# Side-chain edits in a minibinder against a LuxR-like autoinducer-binding domain

The target was a transcription factor LuxR-like autoinducer-binding domain-containing protein from Alphaproteobacteria.

Target sequence: MTMSASNPTTAETFASFEDATQYLEKMCRVLGVRNLSYWSLTVIDGVPDQVTWIATYDPAYMAHYMNAHTPLGDPAFEHLGEKPQVIDWSELNAVDGTSERITAQATRYGIAKHGLSYPFRDGTKRQIMFSVNVECSDEDWPREKARVIGMFCGFAHAFHARVRPLVDARRAAA

Starting sequence of the 65-residue minibinder: SERERKEEKLLKWLQKQVAKEYGDVEEVNSVKSLEDLLDFVPEKGLSPPIFIFVFMMILFFKYFN

Predicted structure:
Amino acid sequence: MTMSASNPTTAETFASFEDATQYLEKMCRVLGVRNLSYWSLTVIDGVPDQVTWIATYDPAYMAHYMNAHTPLGDPAFEHLGEKPQVIDWSELNAVDGTSERITAQATRYGIAKHGLSYPFRDGTKRQIMFSVNVECSDEDWPREKARVIGMFCGFAHAFHARVRPLVDARRAAA
Amino acid sequence: SERERKEEKLLKWLQKQVAKEYGDVEEVNSVKSLEDLLDFVPEKGLSPPIFIFVFMMILFFKYFN
């Protein structure tokens, strides 16, 4: 008997970005949603350094976009009041009608217009955005939103913890 | 203002990312706001990855800055 009961692992990492993508595709089916995406922005000295993403959008169009240095600064939400914990795309508070622009453009690209984004930080330099899209009518969206939002934030944190070693390894190899 | 300076820097950075895919296009390089960049649809179109990339960077900026 060479195997005893193993210690429970506190984190189960993905072997590859492809495995992480396949996991998100499975979870789209489990959660009954159209798309899931994970975005990691690494910030060094207040400047975005790298952008990494894992998404279930059409693979033929998915590409990693460039590492680039861009100065960033103070919060953008000053004029919008308190920041929401989860961003509903249809409720983006923009003076210039940002939500209508976003949903119109998403529809042109075949992306379901009803989306939620959950932003959070991991330390002082890493900003995360986890997003979900649901294919449904405007009339059904309040019910669909209520259905997904309860599990969405916890899922986002769990997925980030599991994918972070892959993201860190890619950054170190760059 | 400082926010306006940061928006301009992000806009320039995003214009460079779009230019990597499409080359320099005067309509893209002349826009004055982050949201107006999302309205750009060249004759052959922004690909879905570029649209989503630009949209997500704008969400990051609006939320964290």

All structures and changes in binding were computed, and none was checked by experiment.

## Round 1: E35L

E35L replaced a glutamate in binder helix 3 that lay against target T98, close to the like charge of target D96. The mutant was predicted to bind more avidly than the starting design. L35 rested against D96, and removing the repulsion between the acids probably explained the gain. This design became the parent, the best so far and the basis for further edits.

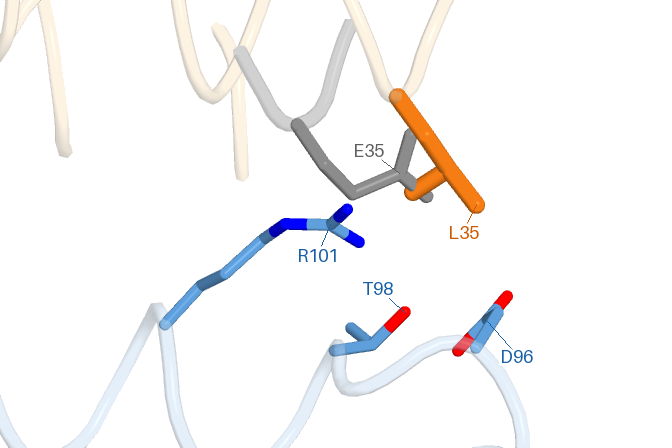
E35L beside target D96, T98 and R101, with the old side chain gray, the new one orange and target residues blue. Dashes in these pictures mark polar contacts in a single prediction; the text counts only contacts that most of the models share.

## Round 2: F55I and F60W

F55I and F60W altered binder helix 4, where F55 touched target W89, L92 and I102, and F60 touched target W39, L41, Q127, I128 and M129. With these edits, the design likely ranked far below the parent as a binder. It could not be placed reliably on the target, so no contacts explained the loss. Crowding by the larger indole or a poor fit of the β-branched isoleucine may have contributed.

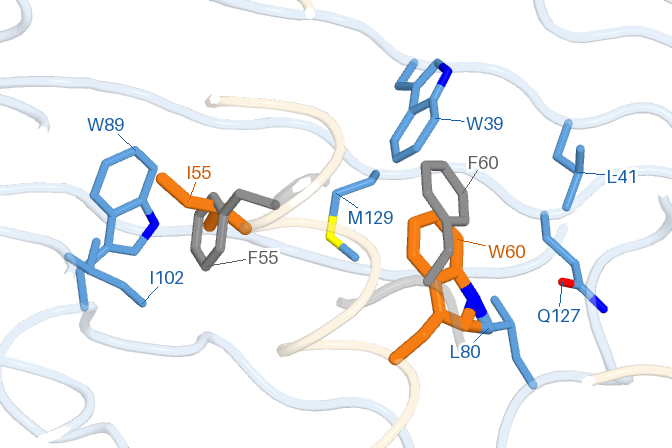
F60W and F55I with target W39, L41, W89, I102 and M129.

## Round 3: M56H

M56H changed a helix 4 methionine that lay against target W39 and W89. The binder was expected to bind more tightly, and the edit was kept. H56 stayed against W39 and formed hydrogen bonds to it and to target S131, while binder L59 reached target M129. The imidazole probably satisfied polar groups within this otherwise hydrophobic surface, which methionine could do only poorly.

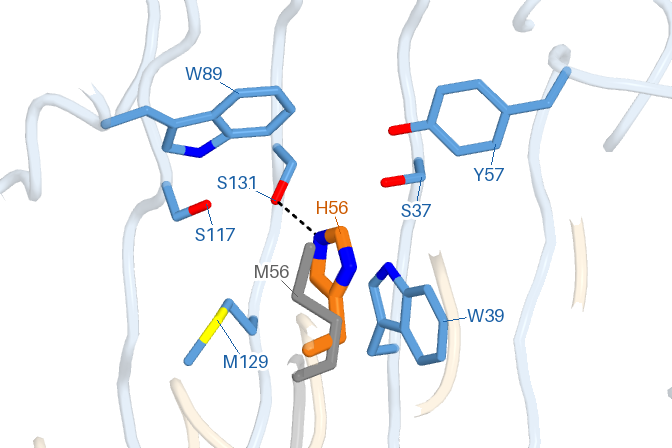
M56H with target W39, W89, M129 and S131.

## Round 4: V41I, I52P and F60I

V41I changed a helix 3 residue that only grazed target Y109. In helix 4, I52P replaced a side chain contacting target W39, W53, Y57 and I111, and F60I replaced the ring on target W39, L41 and Q127 to M129. The mutant was predicted to bind far less avidly than the parent.

I41 remained peripheral, P52 kept only Y57 and I111, and I60 touched target L41, F77 and M129. Both helix 4 positions had thus lost W39. Proline, which lacks a backbone amide hydrogen, may also have strained the helix, although the edits were not tested separately.

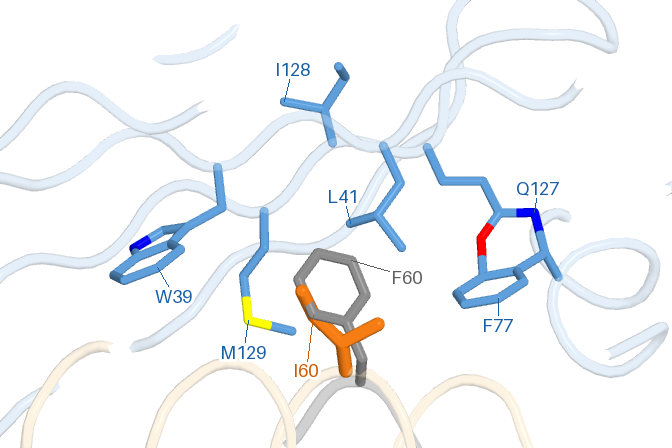
F60I with target W39, L41, F77 and M129.

## Round 5: P42A and P48K

P42A removed a helix 3 proline touching target Q105 and Y109, and P48K removed a helix 4 proline touching Y109. The design likely ranked above the parent as a binder, and both edits were carried forward. A42 retained Q105, while K48 lay along target Y57, Y109 and I111 and hydrogen-bonded to the Y109 backbone. Lysine's long aliphatic stem and polar tip plausibly suited this site, but either edit could have supplied the gain.

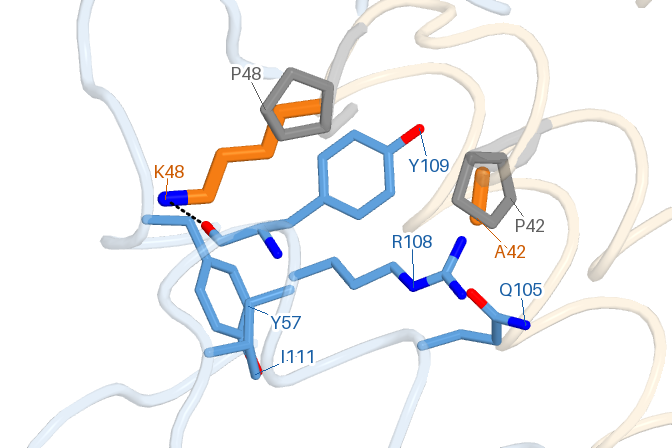
P48K and P42A with target Y57, Q105, Y109 and I111.

## Round 6: H56V

H56V replaced the helix 4 histidine that was hydrogen-bonded to target W39 and S131. The binder was expected to bind less tightly. V56 still touched W39 but could form neither bond. Since both methionine and valine fared worse than histidine, hydrophobic contact alone seemed to serve this position less well.

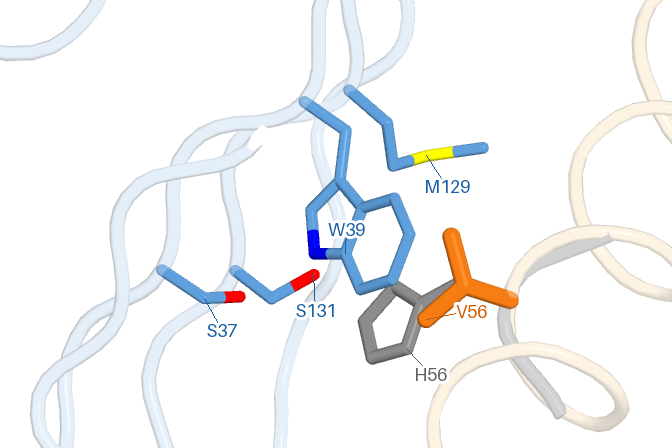
H56V with target S37, W39, M129 and S131.

## Round 7: W13I and A42L

W13I shortened a helix 1 residue resting on target V47 and P48, and A42L enlarged the helix 3 residue beside target Q105. The mutant was predicted to bind less avidly than the parent. L42 added target Y109, but I13 moved to target L72, and helix 1 lost its contacts with target D45 and G46. The broad indole may have held that helix against the loop, though a cost from L42 could not be excluded.

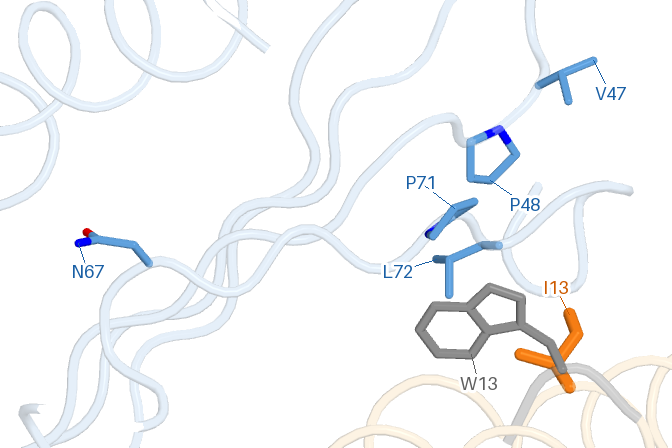
W13I with target V47, P48 and L72.

## Round 8: K9R, F53L and H56P

K9R changed a helix 1 lysine salt-bridged to target D45. In helix 4, F53L replaced a ring on target W39 and V51, and H56P replaced the histidine bonded to target W39 and S131. The design likely ranked below the parent as a binder.

The binder shifted on the target, with R9 pairing with target D74, L53 touching target M66, and P56 keeping W39 without the hydrogen bonds. Their loss was a plausible cause, as in round 6, but the other edits and the movement confounded it.

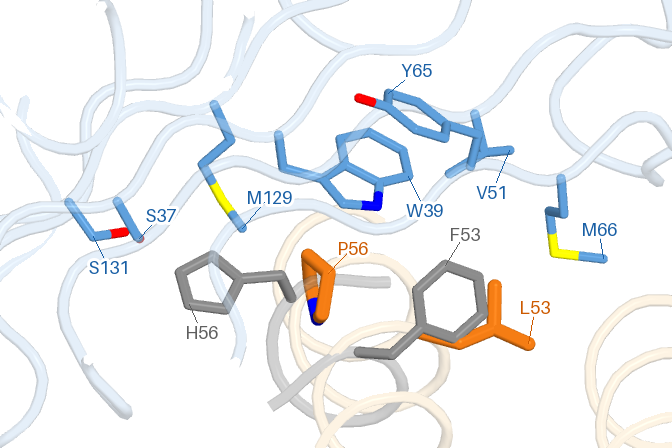
H56P and F53L with target W39, V51, M66 and S131.

## Round 9: W13V, L38W and A42L

W13V removed the helix 1 indole from target V47 and P48, while L38W and A42L enlarged helix 3 residues touching target I102 and Q105, respectively. The binder was expected to bind far less tightly. It settled differently, with V13 on target T70 and L72, W38 adding Q105, and L42 adding target Y109. Helix 1 again left target D45 and G46. The bulk of W38 may have compounded the loss of W13, but no single edit could be blamed.

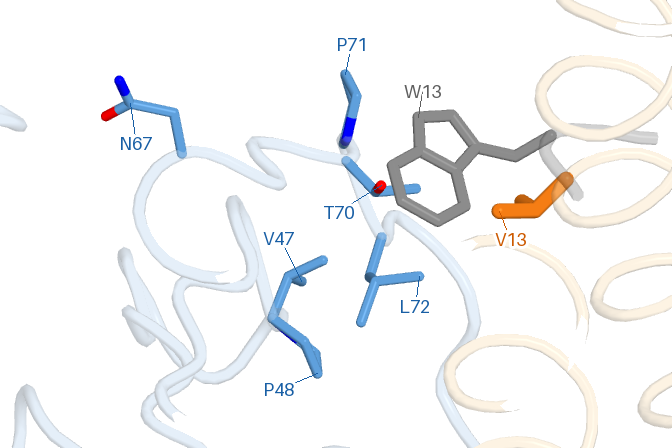
W13V with target V47, P48, T70 and L72.

## Round 10: L59V and Y63D

L59V and Y63D lay toward the end of helix 4. L59 touched target L92 and M129, while Y63 touched target K83, Q85, I87 and P119 and bonded to the K83 backbone. The mutant was predicted to bind about as well as the parent, which was retained. In a shifted complex, V59 met target I87 and M129, and D63 met target L80 and P119 and bonded to the backbone of target G81. The new contacts may have offset those lost.

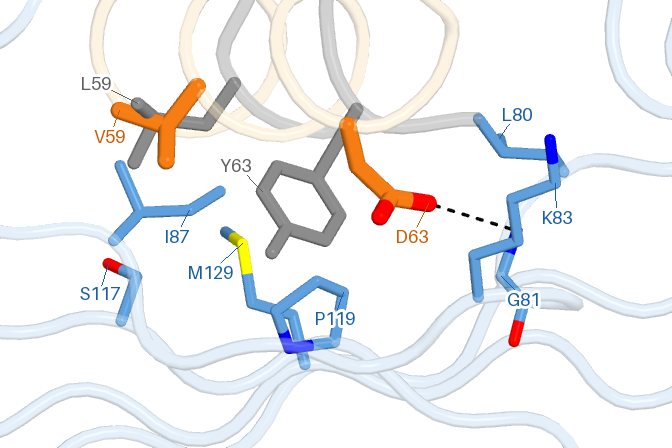
Y63D and L59V with target G81, K83, I87, P119 and M129.

## Round 11: F53L and F55L

F53L and F55L replaced helix 4 rings, the former on target W39 and V51 and the latter on target W89 and I102. The design likely ranked alongside the parent as a binder and was not adopted. L53 moved to target W53 and Y65, and L55 kept the partners of F55. Leucine apparently supplied enough hydrophobic surface at these positions, at least in combination.

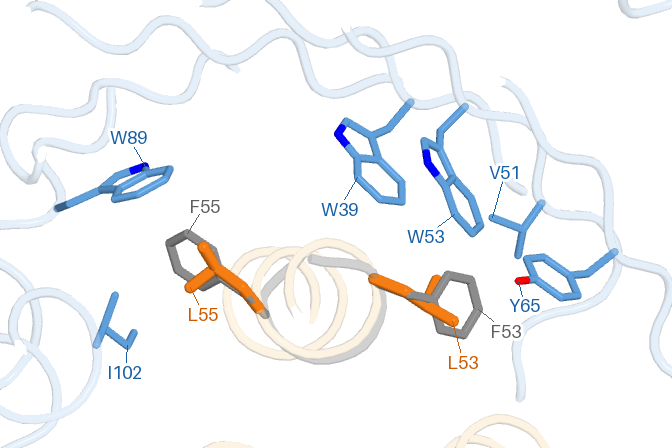
F53L and F55L with target V51, W53, Y65, W89 and I102.

## Round 12: Q17K, P49Q and F55L

Q17K changed a helix 1 residue with no consistent target partner. In helix 4, P49Q replaced a proline on target W53 and Y61, and F55L replaced the ring on target W89 and I102. The binder was expected to bind more tightly, and all three edits entered the parent.

K17 reached target M66, Q49 kept Y61, and L55 kept W89 and I102. Because F55L had been part of a neutral pair, the new lysine contact or the removal of proline may have mattered more, but neither was isolated.

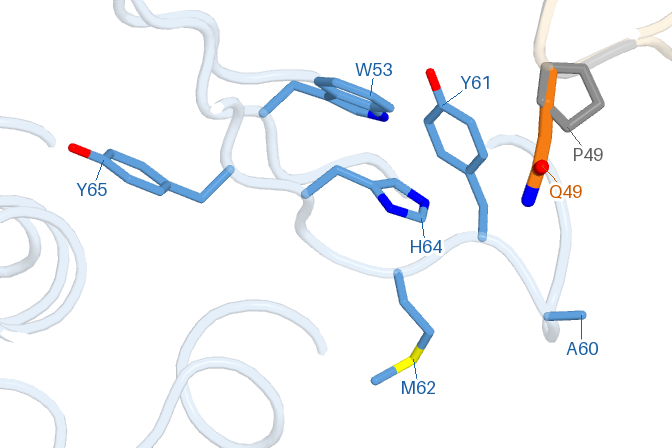
P49Q with target W53, Y61, M62 and Y65.

## Round 13: A42P, Q49S and L55F

A42P restored proline in helix 3, where alanine touched target Q105 and Y109. In helix 4, Q49S shortened the residue on target Y61, and L55F restored the ring beside target W89 and I102. The design likely ranked far below the parent as a binder.

F55 gained target L92, but P42 kept only Y109, S49 scarcely reached Y61, and the binder shifted, breaking the salt bridge from its R5 to target D45. Earlier parents had carried both P42 and F55, so the size of the loss may have reflected serine or the combination.

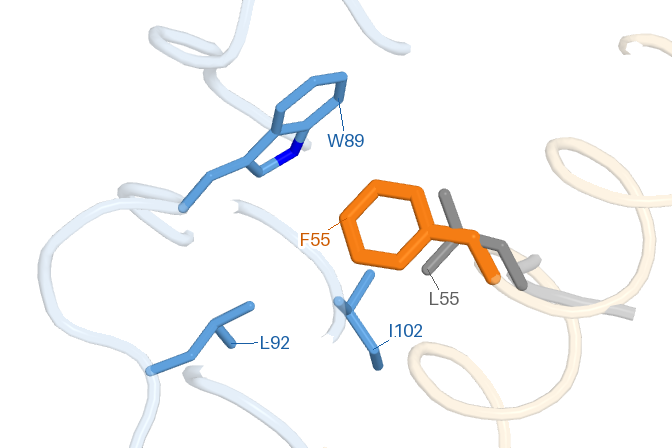
L55F with target W89, L92 and I102.

## Round 14: K6G and L55A

K6G removed a helix 1 side chain touching target G46, and L55A truncated the helix 4 leucine on target W89 and I102. The mutant was predicted to bind far less avidly than the parent. A55 made no lasting contact, G6 only brushed target D74, and binder R5 and K9 lost their salt bridges to target D45. An unfilled hydrophobic site and a helix loosened by glycine were both plausible causes.

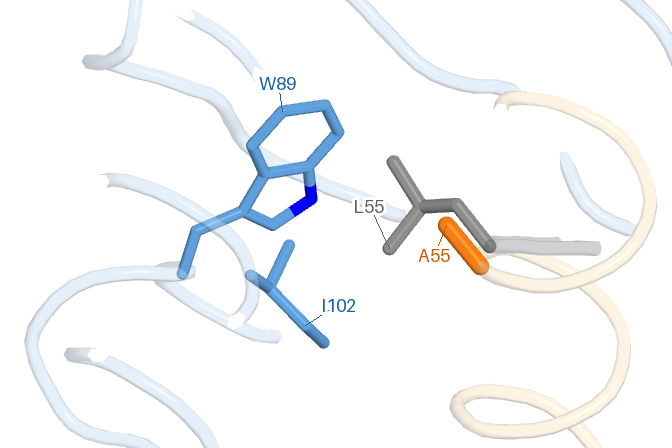
L55A with target W89 and I102.

## Round 15: I52Y

I52Y enlarged the helix 4 residue lying against target W39, Y57 and I111. The binder was expected to bind less tightly. Y52 kept W39 and I111 and hydrogen-bonded to target S37, but lost Y57. The site probably fitted a compact aliphatic group better than a long phenol, and the new bond did not compensate.

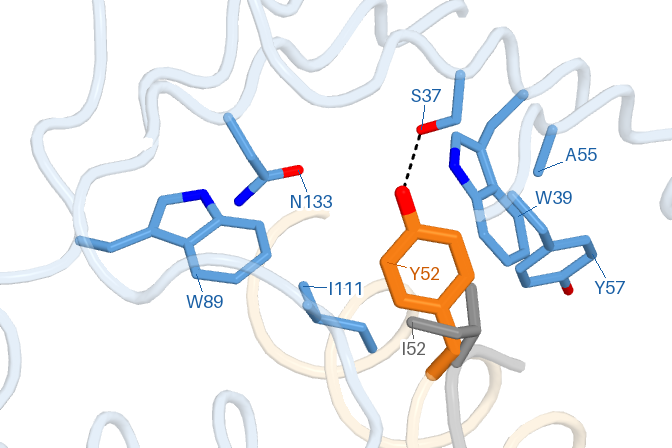
I52Y with target S37, W39, Y57 and I111.

## Round 16: L59Y

L59Y replaced the helix 4 leucine touching target M129. The mutant was predicted to bind less avidly than the parent. Y59 exchanged M129 for target W89 and L92 and hydrogen-bonded to target N93, while binder R5 and K6 lost target D45 and G46. Accommodating the ring may have disturbed contacts elsewhere in the interface.

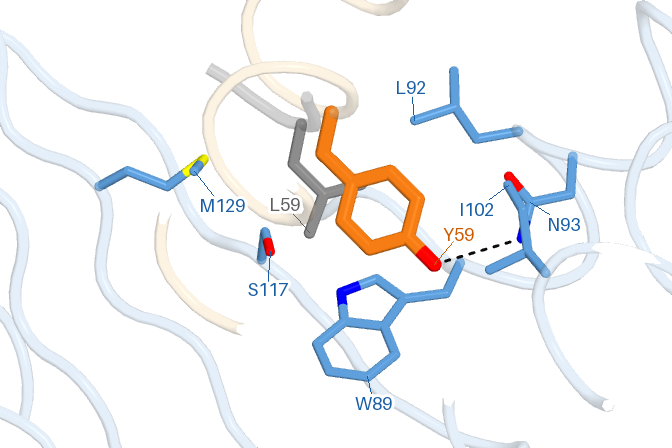
L59Y with target W89, L92, N93 and M129.

## Round 17: A42Y and M57N

A42Y enlarged the helix 3 alanine on target Q105 and Y109, and M57N replaced a helix 4 methionine on target W39, L41 and P48. The design likely ranked below the parent as a binder. Y42 added a hydrogen bond to target R108, but N57 hardly reached L41 and P48, and binder D36 lost its salt bridge to target R101. A short amide probably covered this nonpolar patch poorly, although the tyrosine may have shared the cost.

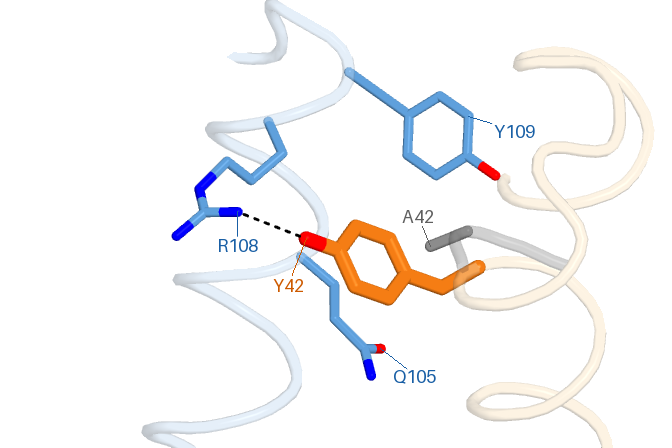
A42Y with target Q105, R108 and Y109.

## Round 18: K17L, L59Y and F64W

K17L changed the helix 1 lysine on target M66. In helix 4, L59Y replaced the leucine on target M129, and F64W enlarged the ring on target P119, R121 and Q127. The binder was expected to bind far less tightly.

L17 kept M66, Y59 repeated its round 16 contacts, and W64 left its site for target L80. Helix 1 also lost target G46 and V47. L59Y alone had been unfavorable, and the larger loss here suggested a further cost from at least one other edit.

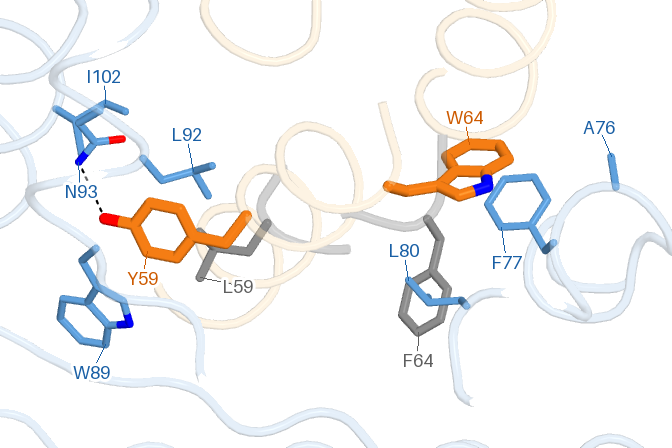
F64W and L59Y with target L80, W89, L92 and N93.

## The final design and the target's preferences

The best design was that of round 12, which carried Q17K, E35L, P42A, P48K, P49Q, F55L and M56H. It was predicted to bind far better than the starting design, and its interface was modelled with confidence.

Final sequence: SERERKEEKLLKWLQKKVAKEYGDVEEVNSVKSLLDLLDFVAEKGLSKQIFIFVLHMILFFKYFN

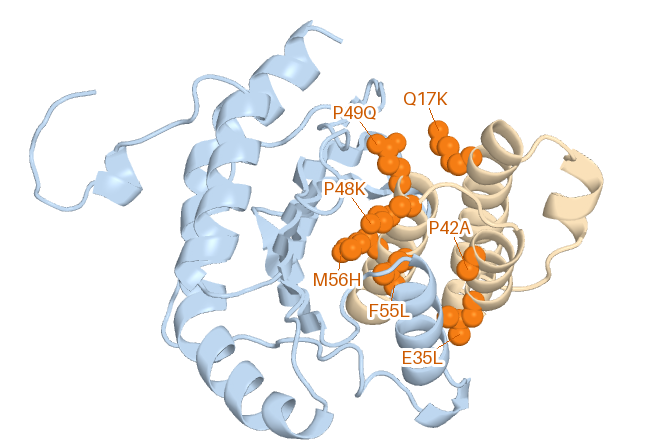
The final complex, with the target pale blue, the binder pale orange and side chains that differ from the start as orange spheres.

The predictions favored an interface carried by a largely hydrophobic helix 4, with binder I52, F53, M57 and F60 gathered around target W39. Among them, position 56 did best as histidine, bonded to target W39 and S131. Medium aliphatic side chains suited binder positions 52, 55 and 59. Phenylalanine remained at 60 and 64, though its replacements were tried only alongside other edits, while 53 and 63 tolerated change in the pairs tested.

Around this core, the favored designs had leucine in place of an acid at binder position 35, near target D96, along with alanine at 42, lysine at 48 and glutamine at 49. Binder D36 and D39 paired with target R101. In helix 1, W13 covered target V47 and P48, K17 met target M66, and R5 and K9 paired with target D45.

The predictions most directly disfavored tyrosine at binder positions 52 and 59 and valine at 56. Combined edits also argued against proline within helix 4, small residues at 13 and 55, and a short polar residue at 57. An added hydrogen bond was not sufficient in itself: the tyrosines each gained one, yet those designs lost established contacts and were predicted to bind less well.